# Seminar: Reading a Helical Face, One Mutation at a Time

Today's target is a HEPN domain-containing protein from bacteria, mostly helical where our binder meets it.

Target sequence: MKPETTEWIDKAEGDRTVAQREMRAADPVWNVVSFLAQQCAEKYLKAFLEEHNIAFGKIHDLVVLLNSTGGLIPELDSQRQSLAHLSTFGIATRYPGAQADRRAAEDSMKTAESVRTVVRAKLQLP

The starting design is a minibinder of 92 residues.

Starting design: GLSPEARRLARRLARAAGLSPEEAERFEDIMDDISEGRRTSSLSEAELAKLAMVLADGFVRSRYDDDFDFDDDDEDDFDELMEAYGAARDRR

Folding the sequences together gives this model.
Amino acid sequence: MKPETTEWIDKAEGDRTVAQREMRAADPVWNVVSFLAQQCAEKYLKAFLEEHNIAFGKIHDLVVLLNSTGGLIPELDSQRQSLAHLSTFGIATRYPGAQADRRAAEDSMKTAESVRTVVRAKLQLP
Amino acid sequence: GLSPEARRLARRLARAAGLSPEEAERFEDIMDDISEGRRTSSLSEAELAKLAMVLADGFVRSRYDDDFDFDDDDEDDFDELMEAYGAARDRR
């Protein structure tokens, strides 16, 4: 696996760790959980693109990143709406739909965990 | 403590999130203290939530600023800030 791919994954795992810590906190900041879930998913998709030598720009939209994989991750096709929703937490928070409550944060983490699981399997990681 | 680069990023993110220069300096100092294990027990839940929101909001706003060329080095510095925040949460 390319060193750059490993670096993306390490960064994504860091985001996941902080998100999990926040979820265990006494009074979680749910927006931060959703934000970190989005960051984790974004970095996993970029890790996949990096390993397959597919160029990507400064893209933060998870559906655009998934499209860039060229159908190489068909397992995520059923989650396009969940990815679109998760993407909103990676952009400016002035939009009403960018607020996260507990349920939104939990759904965000589920989506991020799905991306993580699928991409790690594609990269032959445990 | 925070690396000099992470300290600079903390101040830039705070300014991007709309904090005044004085507030951004205080934010930077708080982030540096918690990275060293200081101040964490004296911060209220409201104060911790504000730190988290400043980090997230400042990061997102910086990605949309054409004059703020957010690169791989900035992402490493941001990861350092988020780890400091996360560790502070665990210490409580």
């Amino acid at each position: 696996m390319k060193p750059e791919t490993t670096e993306w994954i390490d960064k994504a795992e860091g985001d996941r760790t902080v998100a999990q810590r926040e979820m265990r906190a006494a009074d979680p900041v749910w927006n931060v959980v959703s934000f970190l879930a989005q960051q984790c998913a974004e970095k996993y998709l970029k890790a996949f693109l990096e390993e397959h030598n597919i160029a990507f720009g400064k893209i933060h939209d998870l559906v655009v990143l998934l499209n860039s994989t060229g159908g190489l991750i068909p397992e995520l096709d059923s989650q396009r709406q969940s990815l679109a929703h998760l993407s909103t937490f990676g952009i400016a928070t002035r939009y009403p739909g960018a607020q996260a409550d507990r349920r939104a944060a939990e759904d965000s983490m589920k989506t991020a965990e799905s991306v993580r699981t699928v991409v790690r399997a594609k990269l032959q990681l445990p | 403590g925070l690396s000099p680069e992470a300290r600079r990023l903390a101040r830039r993110l705070a300014r991007a999130a709309g904090l005044s220069p004085e507030e951004a300096e205080r934010f930077e100092d708080i982030m540096d203290d918690i990275s060293e294990g200081r101040r964490t027990s004296s911060l209220s839940e409201a104060e911790l939530a504000k730190l988290a929101m400043v980090l997230a909001d400042g990061f997102v706003r910086s990605r949309y600023d054409d004059d703020f060329d957010f690169d791989d080095d900035d992402e490493d510095d941001f990861d350092e800030l988020m780890e400091a925040y996360g560790a502070a949460r665990d210490r409580r």

Everything here, structures and outcomes alike, is computed; nothing has been measured.

The binder lays its third and fourth helices against the target. On helix 3, M53 sits on the target's V29, while A56, F59 and V60 gather around the target's F35. V60 and Y64 also reach the target's I91, and R63 pairs with its E42 and H60. On the loop between the helices, D69 forms a salt bridge with the target's K58. Helix 4 is more charged: D76 pairs with the target's K11, D79 with K43, E83 with R21, R89 with E22, and D90 with R21 and R24. Among them, F78 rests on F35, M82 on L36, and Y85 hydrogen-bonds to E22.

Each design below is compared with the reference, meaning the best design so far.

## 1. A56M and D79Q

The first design carries two mutations. A56, on helix 3, makes a small contact with the target's F35. D79, on helix 4, has a salt bridge with the target's K43 but also sits near D15, another acid.

Predicted affinity is higher, and this design becomes the reference. M56 now covers the target's N31 as well as F35, and Q79 rests on K11. The K43 salt bridge is gone, as is A52's contact with V32. A likely reason is that methionine offers more nonpolar surface and glutamine removes a like-charge clash, though the two effects aren't separated.

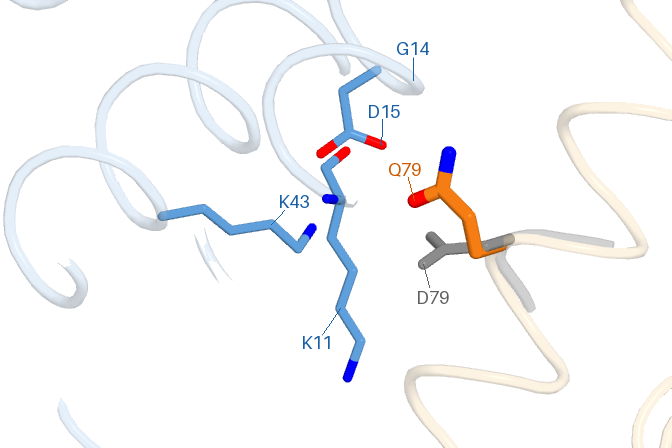
Close-up of D79Q, with the old side chain in gray, the new one in orange, and the target's K11, G14, D15 and K43 in blue. Here and below, any dashes link polar atoms that lie close in one sampled model; the description keeps to bonds found in a majority of the models.

## 2. V60Q

Now a single mutation. V60, on helix 3, touches the target's F35 and I91.

The model expects a stronger binder, so V60Q is carried forward. Q60 keeps both contacts, adds G90 and A92, and its side chain hydrogen-bonds to the target's backbone at F89 and I91. The probable reason is polarity: valine's side chain can't hydrogen-bond to exposed backbone, and glutamine's can.

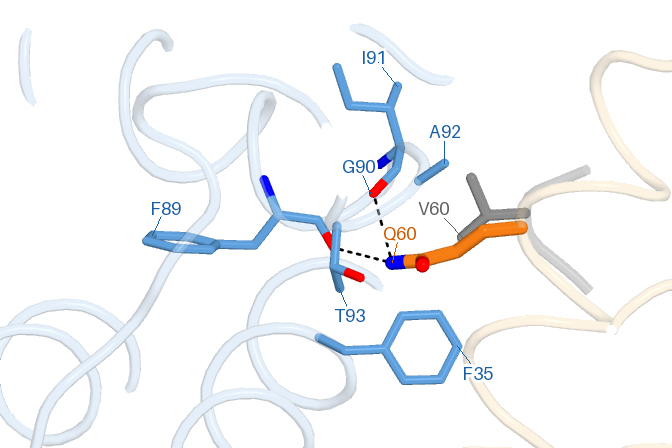
Close-up of V60Q with the target's F35, F89, G90, I91, A92 and T93.

## 3. F59N and Y85H

F59, on helix 3, lies against the target's F35 and Q39. Y85, on helix 4, contacts E22 and hydrogen-bonds to it. Both change at once.

Predicted affinity is far lower, and the reference stays. The model can't place this variant reliably, so there are no new contacts to read. One inference is that asparagine, small and polar, is a poor substitute for an aromatic ring beside F35, but the share owed to Y85H is unknown.

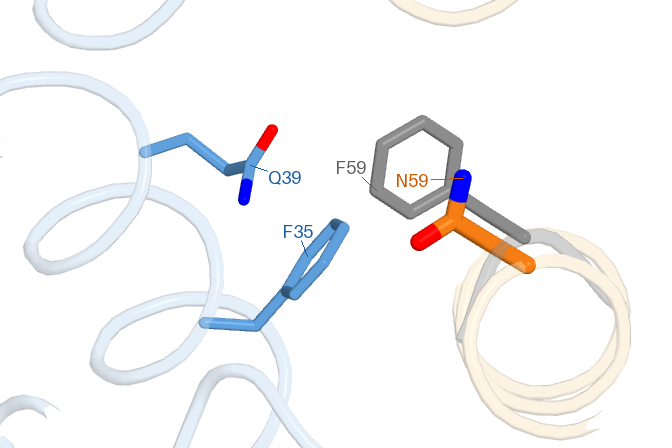
Close-up of F59N, laid onto the earlier design's pose, with the target's F35 and Q39.

## 4. A52G, M56Q and D90E

Three mutations this time. A52, on helix 3, only grazes the target's V32. M56 covers N31, V32 and F35. D90, near the end of helix 4, forms salt bridges with R21 and R24.

This design is expected to be a weaker binder, and the reference is unchanged. Q56 holds on to F35 alone, G52 grazes V32 as before, and E90 keeps R21 but not R24. Swapping a nonpolar side chain for a polar one at 56 may well matter, but the trio can't prove it.

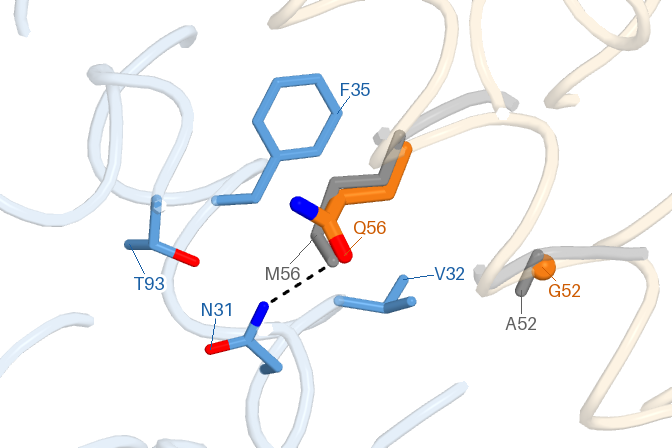
Close-up of M56Q and A52G with the target's N31, V32, F35 and T93.

## 5. A52I, F59Y and Y85V

Here A52, still grazing V32, becomes isoleucine. F59, against F35 and Q39, becomes tyrosine. Y85, bonded to E22, becomes valine.

Predicted affinity drops sharply, so we keep the reference. Yet I52 now presses on V32, and Y59 keeps its old contacts while gaining a hydrogen bond to Q39. V85, by contrast, has no lasting contact with the target, and F78 loses F35. Losing the polar link to E22 is one plausible cause, since valine can't replace it.

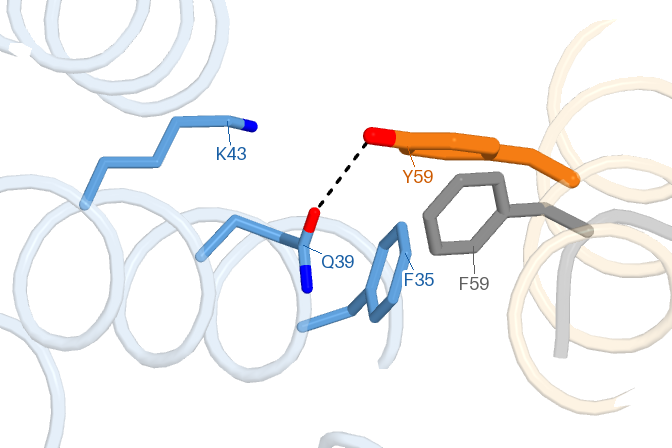
Close-up of F59Y with the target's F35, Q39 and K43.

## 6. M56S

One mutation, at the helix 3 position where M56 covers the target's N31, V32 and F35.

The result is a much weaker predicted binder, and the reference holds. S56 still touches F35 but loses the other two. M53 picks up N31, and both E75 and the backbone of D72 now contact K11, without making up the difference. Serine is probably too small and too polar for this spot, and here no other mutation shares the blame.

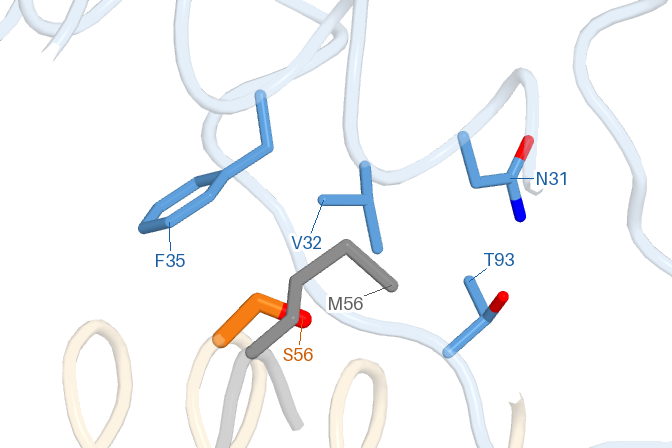
Close-up of M56S with the target's N31, V32, F35 and T93.

## 7. R63E and F78Y

R63, on helix 3, pairs with the target's E42 and contacts H60, with K46 a like-charged neighbor. F78, on helix 4, rests on F35. The first mutation reverses a charge; the second adds a hydroxyl.

Predicted affinity is essentially level, and the reference is kept. E63 trades E42 for a salt bridge with K58 and still bonds to H60, while Y78 just grazes F35. With both acidic and basic target residues in reach, either charge may find a partner at 63.

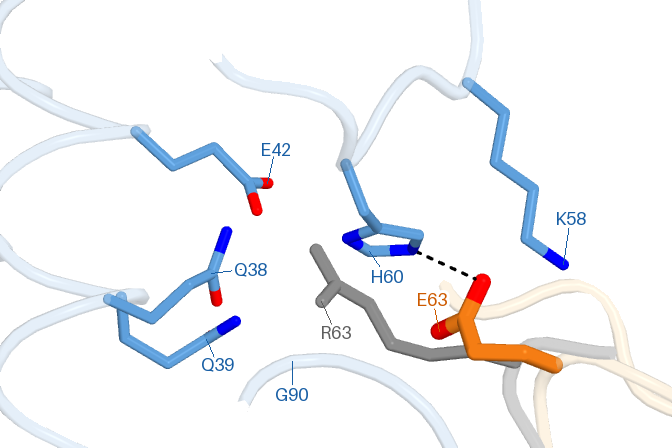
Close-up of R63E with the target's Q38, Q39, E42, K58, H60 and G90.

## 8. Y64E, E83R and D90E

Y64, on helix 3, sits on the target's H60 and I91. E83, on helix 4, has a salt bridge with R21. D90 pairs with R21 and R24.

The computed affinity is higher, and all three mutations join the reference. E64's side chain hydrogen-bonds to the backbone of A92, and E75 now reaches K43. Elsewhere there are losses: R83 merely skims V18 and R21, E90 keeps only R21, and Q79 gives up a bond to K11's backbone. The new polar contact at 64 is the likeliest source of the gain, though no variant isolates it.

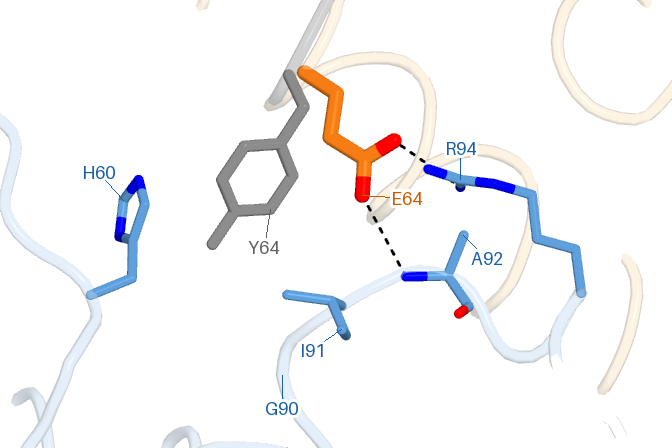
Close-up of Y64E with the target's H60, G90, I91, A92 and R94.

## 9. F78M and Q79F

Two neighbors on helix 4 change. F78 rests on the target's F35; Q79 lies on K11 and hydrogen-bonds to D15.

This pair is predicted to bind less tightly, and the reference remains. M78 keeps F35. F79 covers K11 and G14 but loses the bond to D15, and E75 loses K43. Phenylalanine can't hydrogen-bond through its side chain, which may count against it between two charged residues.

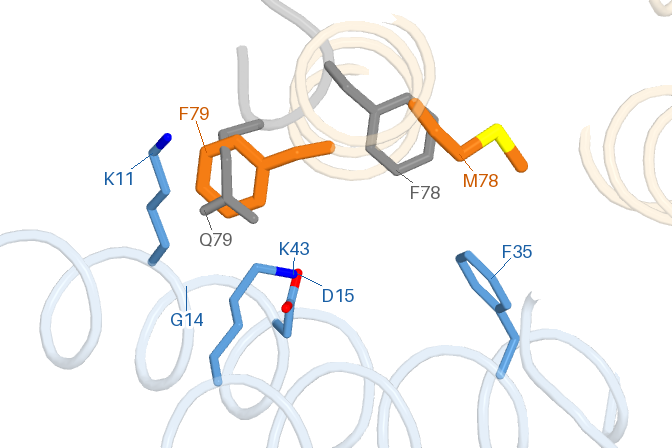
Close-up of Q79F and F78M with the target's K11, G14, D15, F35 and K43.

## 10. A52G

A52G returns, this time alone. A52 still only grazes the target's V32.

Predicted affinity is higher, and G52 enters the reference. The contacts say little about why: G52 grazes V32 just as alanine did, and the one gain is R61 touching A92. Glycine usually loosens a helix, so this result deserves some caution.

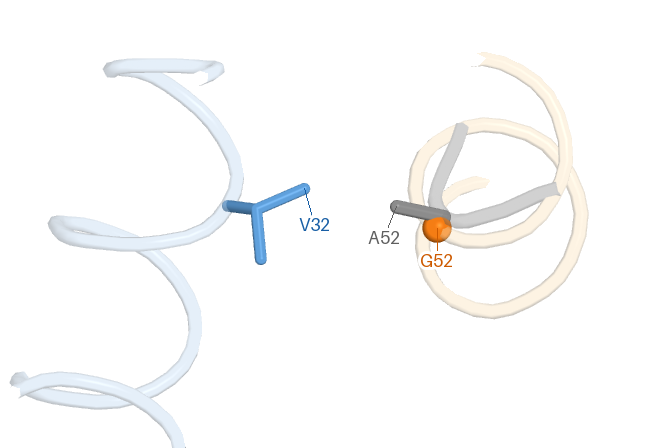
Close-up of A52G with the target's V32.

## 11. G52R, R83I and E90S

G52 grazes V32, R83 skims V18 and R21, and E90 holds a salt bridge with R21. All three are replaced.

A far weaker binder is expected, and the reference stands. R52 gains a salt bridge with E22 and a hydrogen bond to D27's backbone, and I83 settles on V18, but S90 has no stable partner. The whole binder also adopts a different pose. A large, charged side chain at 52 may help force that move, though the three changes can't be untangled.

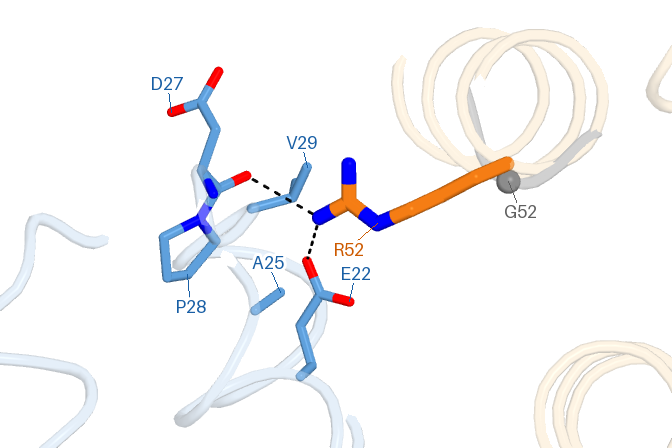
Close-up of G52R, with the old binder laid onto the new pose, and the target's E22, A25, D27, P28 and V29.

## 12. R89V

R89, near the end of helix 4, has a salt bridge with the target's E22 and a hydrogen bond to the backbone of D27. It becomes valine.

Nothing much moves: predicted affinity is about the same, and the reference is retained. V89 only brushes R21, E22 and A25. Apparently the charged contacts at 89 add little to this prediction, however convincing they look.

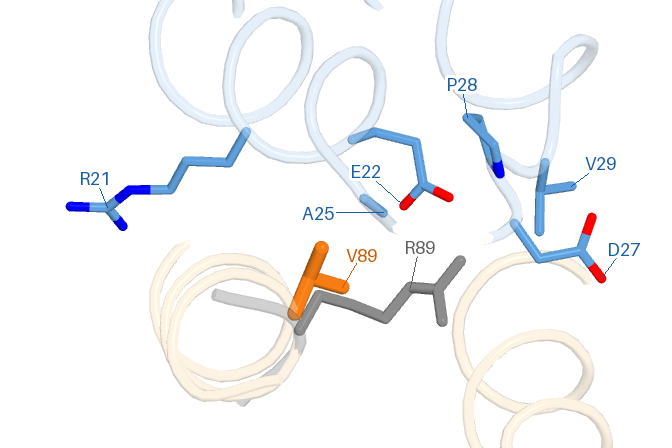
Close-up of R89V with the target's R21, E22, A25, D27, P28 and V29.

## 13. F59Y, D72S and M82S

F59 lies on F35 and Q39. D72, on helix 4, grazes K11. M82, further along, covers V18 and L36.

Predicted affinity is much lower, and the reference goes on unchanged. Y59 again keeps its contacts and adds a bond to Q39, and S72 grazes K11 as before. S82, however, barely meets V18 and L36, and F78 loses F35. Serine's small polar side chain probably covers this nonpolar patch poorly, but F59Y can't be cleared.

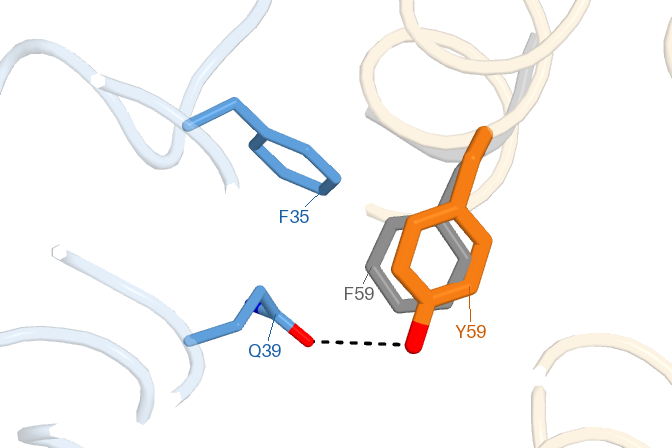
Close-up of F59Y with the target's F35 and Q39.

## 14. E75Y and R89Q

E75, on helix 4, lies over K11 and K43 and forms a salt bridge with K43. R89 pairs with E22. Both become uncharged.

The design is expected to be a far weaker binder, so the reference is kept. The model offers no trustworthy placement, hence no new contacts. Since R89V alone cost almost nothing, suspicion falls on E75Y, which removes a negative charge facing two lysines. Glutamine isn't valine, though, so that remains an inference.

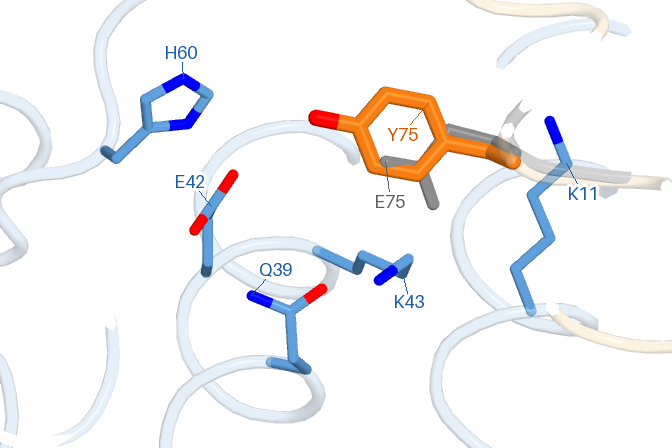
Close-up of E75Y, laid onto the earlier design's pose, with the target's K11, Q39, E42, K43 and H60.

## 15. R63E, D72I and M82Y

R63E comes back in new company. R63 pairs with E42 and H60, D72 grazes K11, and M82 covers V18 and L36.

Predicted affinity falls a long way, and the reference survives. E63 again finds K58, I72 reaches W8 and K11, and Y82 spreads over V32, F35 and L36. Meanwhile Q60 loses G90, R61 loses A92, and E64 loses its bond to A92's backbone. Those lost contacts may outweigh the added bulk, though no single mutation can be blamed.

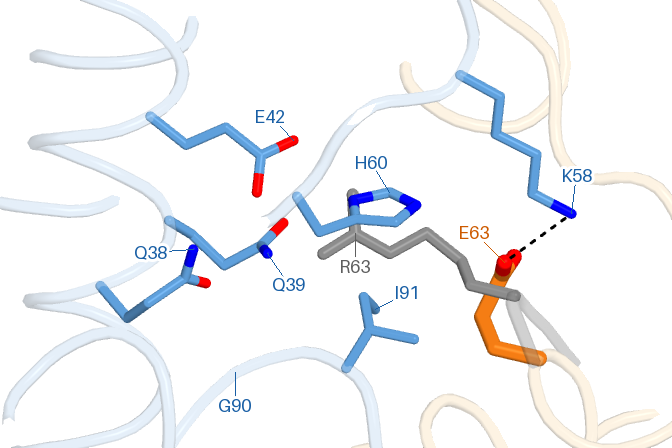
Close-up of R63E with the target's Q38, Q39, E42, K58, H60, G90 and I91.

## 16. D72T and R83Q

Both positions are on helix 4, and both touch the target lightly: D72 grazes K11, and R83 skims V18 and R21.

The prediction hardly changes, and the reference stays put. T72 behaves like D72. Q83 hydrogen-bonds to R21 and to G14's backbone, and E90 gains a salt bridge with R24. Why these extra bonds bring no predicted benefit, the contacts don't say.

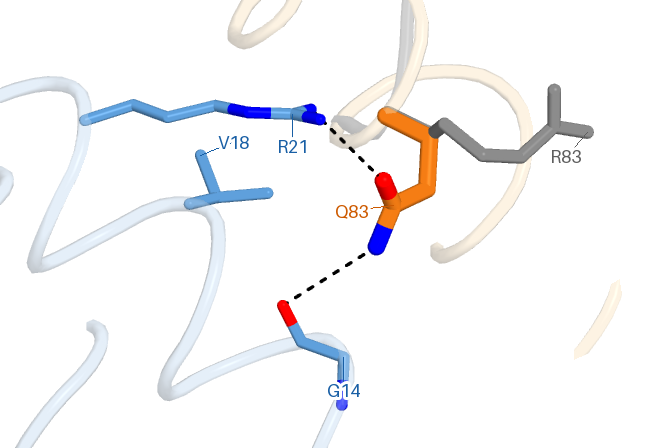
Close-up of R83Q with the target's G14, V18 and R21.

## 17. R61K, R63Y and Y85R

R61, on helix 3, touches A92 with like-charged R94 nearby. R63 pairs with E42 and H60. Y85 bonds to E22.

Predicted affinity is far lower, and the reference is not replaced. Y63 covers I91, A92 and T93 and bonds to A92's backbone, and R85 forms a salt bridge with E22, but K61 has no steady contact. The binder shifts, costing F59 its contact with Q39 and Q60 its contacts with F35 and F89's backbone. Tyrosine can't replace R63's charge pairing with E42, which may contribute.

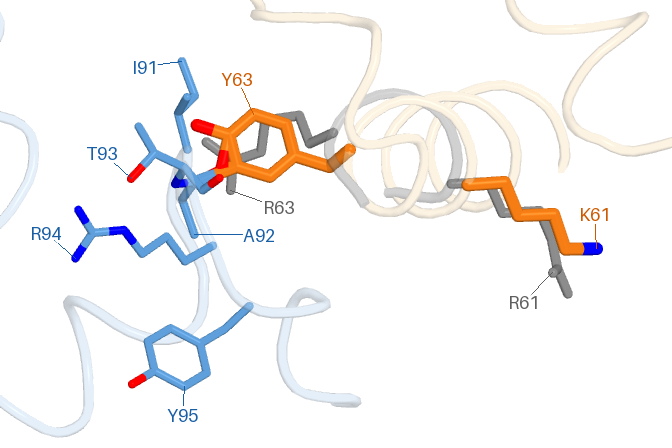
Close-up of R63Y and R61K, with the old binder laid onto the new pose, and the target's I91, A92, T93, R94 and Y95.

## The best design, and what this target wants

The overall best is the design from section 10, predicted to bind far more strongly than the start. It carries A52G, A56M, V60Q, Y64E, D79Q, E83R and D90E.

Final design: GLSPEARRLARRLARAAGLSPEEAERFEDIMDDISEGRRTSSLSEAELAKLGMVLMDGFQRSREDDDFDFDDDDEDDFQELMRAYGAARERR

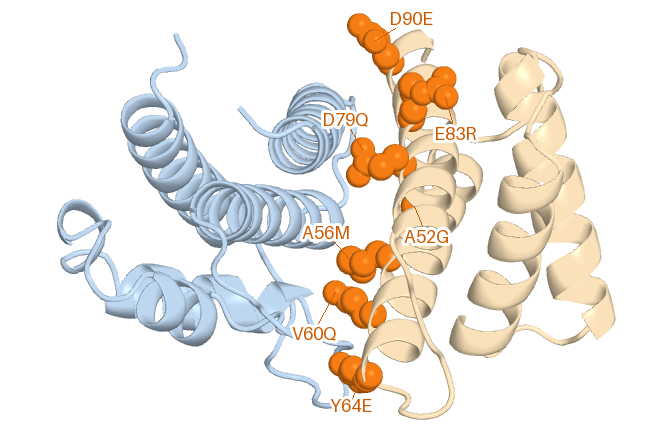
The whole final complex, with the target in pale blue, the binder in pale orange, and the side chains that differ from the start as orange spheres.

The predictions favor a nonpolar center flanked by polar and charged contacts. At 56, facing the target's N31, V32 and F35, they favor methionine; serine alone is costly, and glutamine appears only in a weaker trio. F59 and M82 look worth keeping, since every design that changes either is predicted to be much weaker, though never by that change alone. The same holds for Y85 beside E22.

Near the target's 89–92 stretch, the predictions favor side chains that can hydrogen-bond to backbone. Glutamine at 60 has the clearest support, having been tested alone. Glutamate at 64 arrived in a successful group, and in the final model it also pairs with R94.

Across from K11 and K43, an acid at 75 seems wise, and glutamine at 79 looks preferable to phenylalanine, both with the doubt that comes from combined mutations. An acid at 90 suits R21. At 52, glycine is favored over alanine, while the designs with isoleucine or arginine there do badly in company.

Some positions are forgiving: 89 accepts valine, and 83 accepts arginine or glutamine. Position 63 is ambiguous, with glutamate level in one pairing and part of a much weaker design in another. The broad caution is to avoid small polar residues in the nonpolar center, and not to assume that an added contact means stronger predicted binding.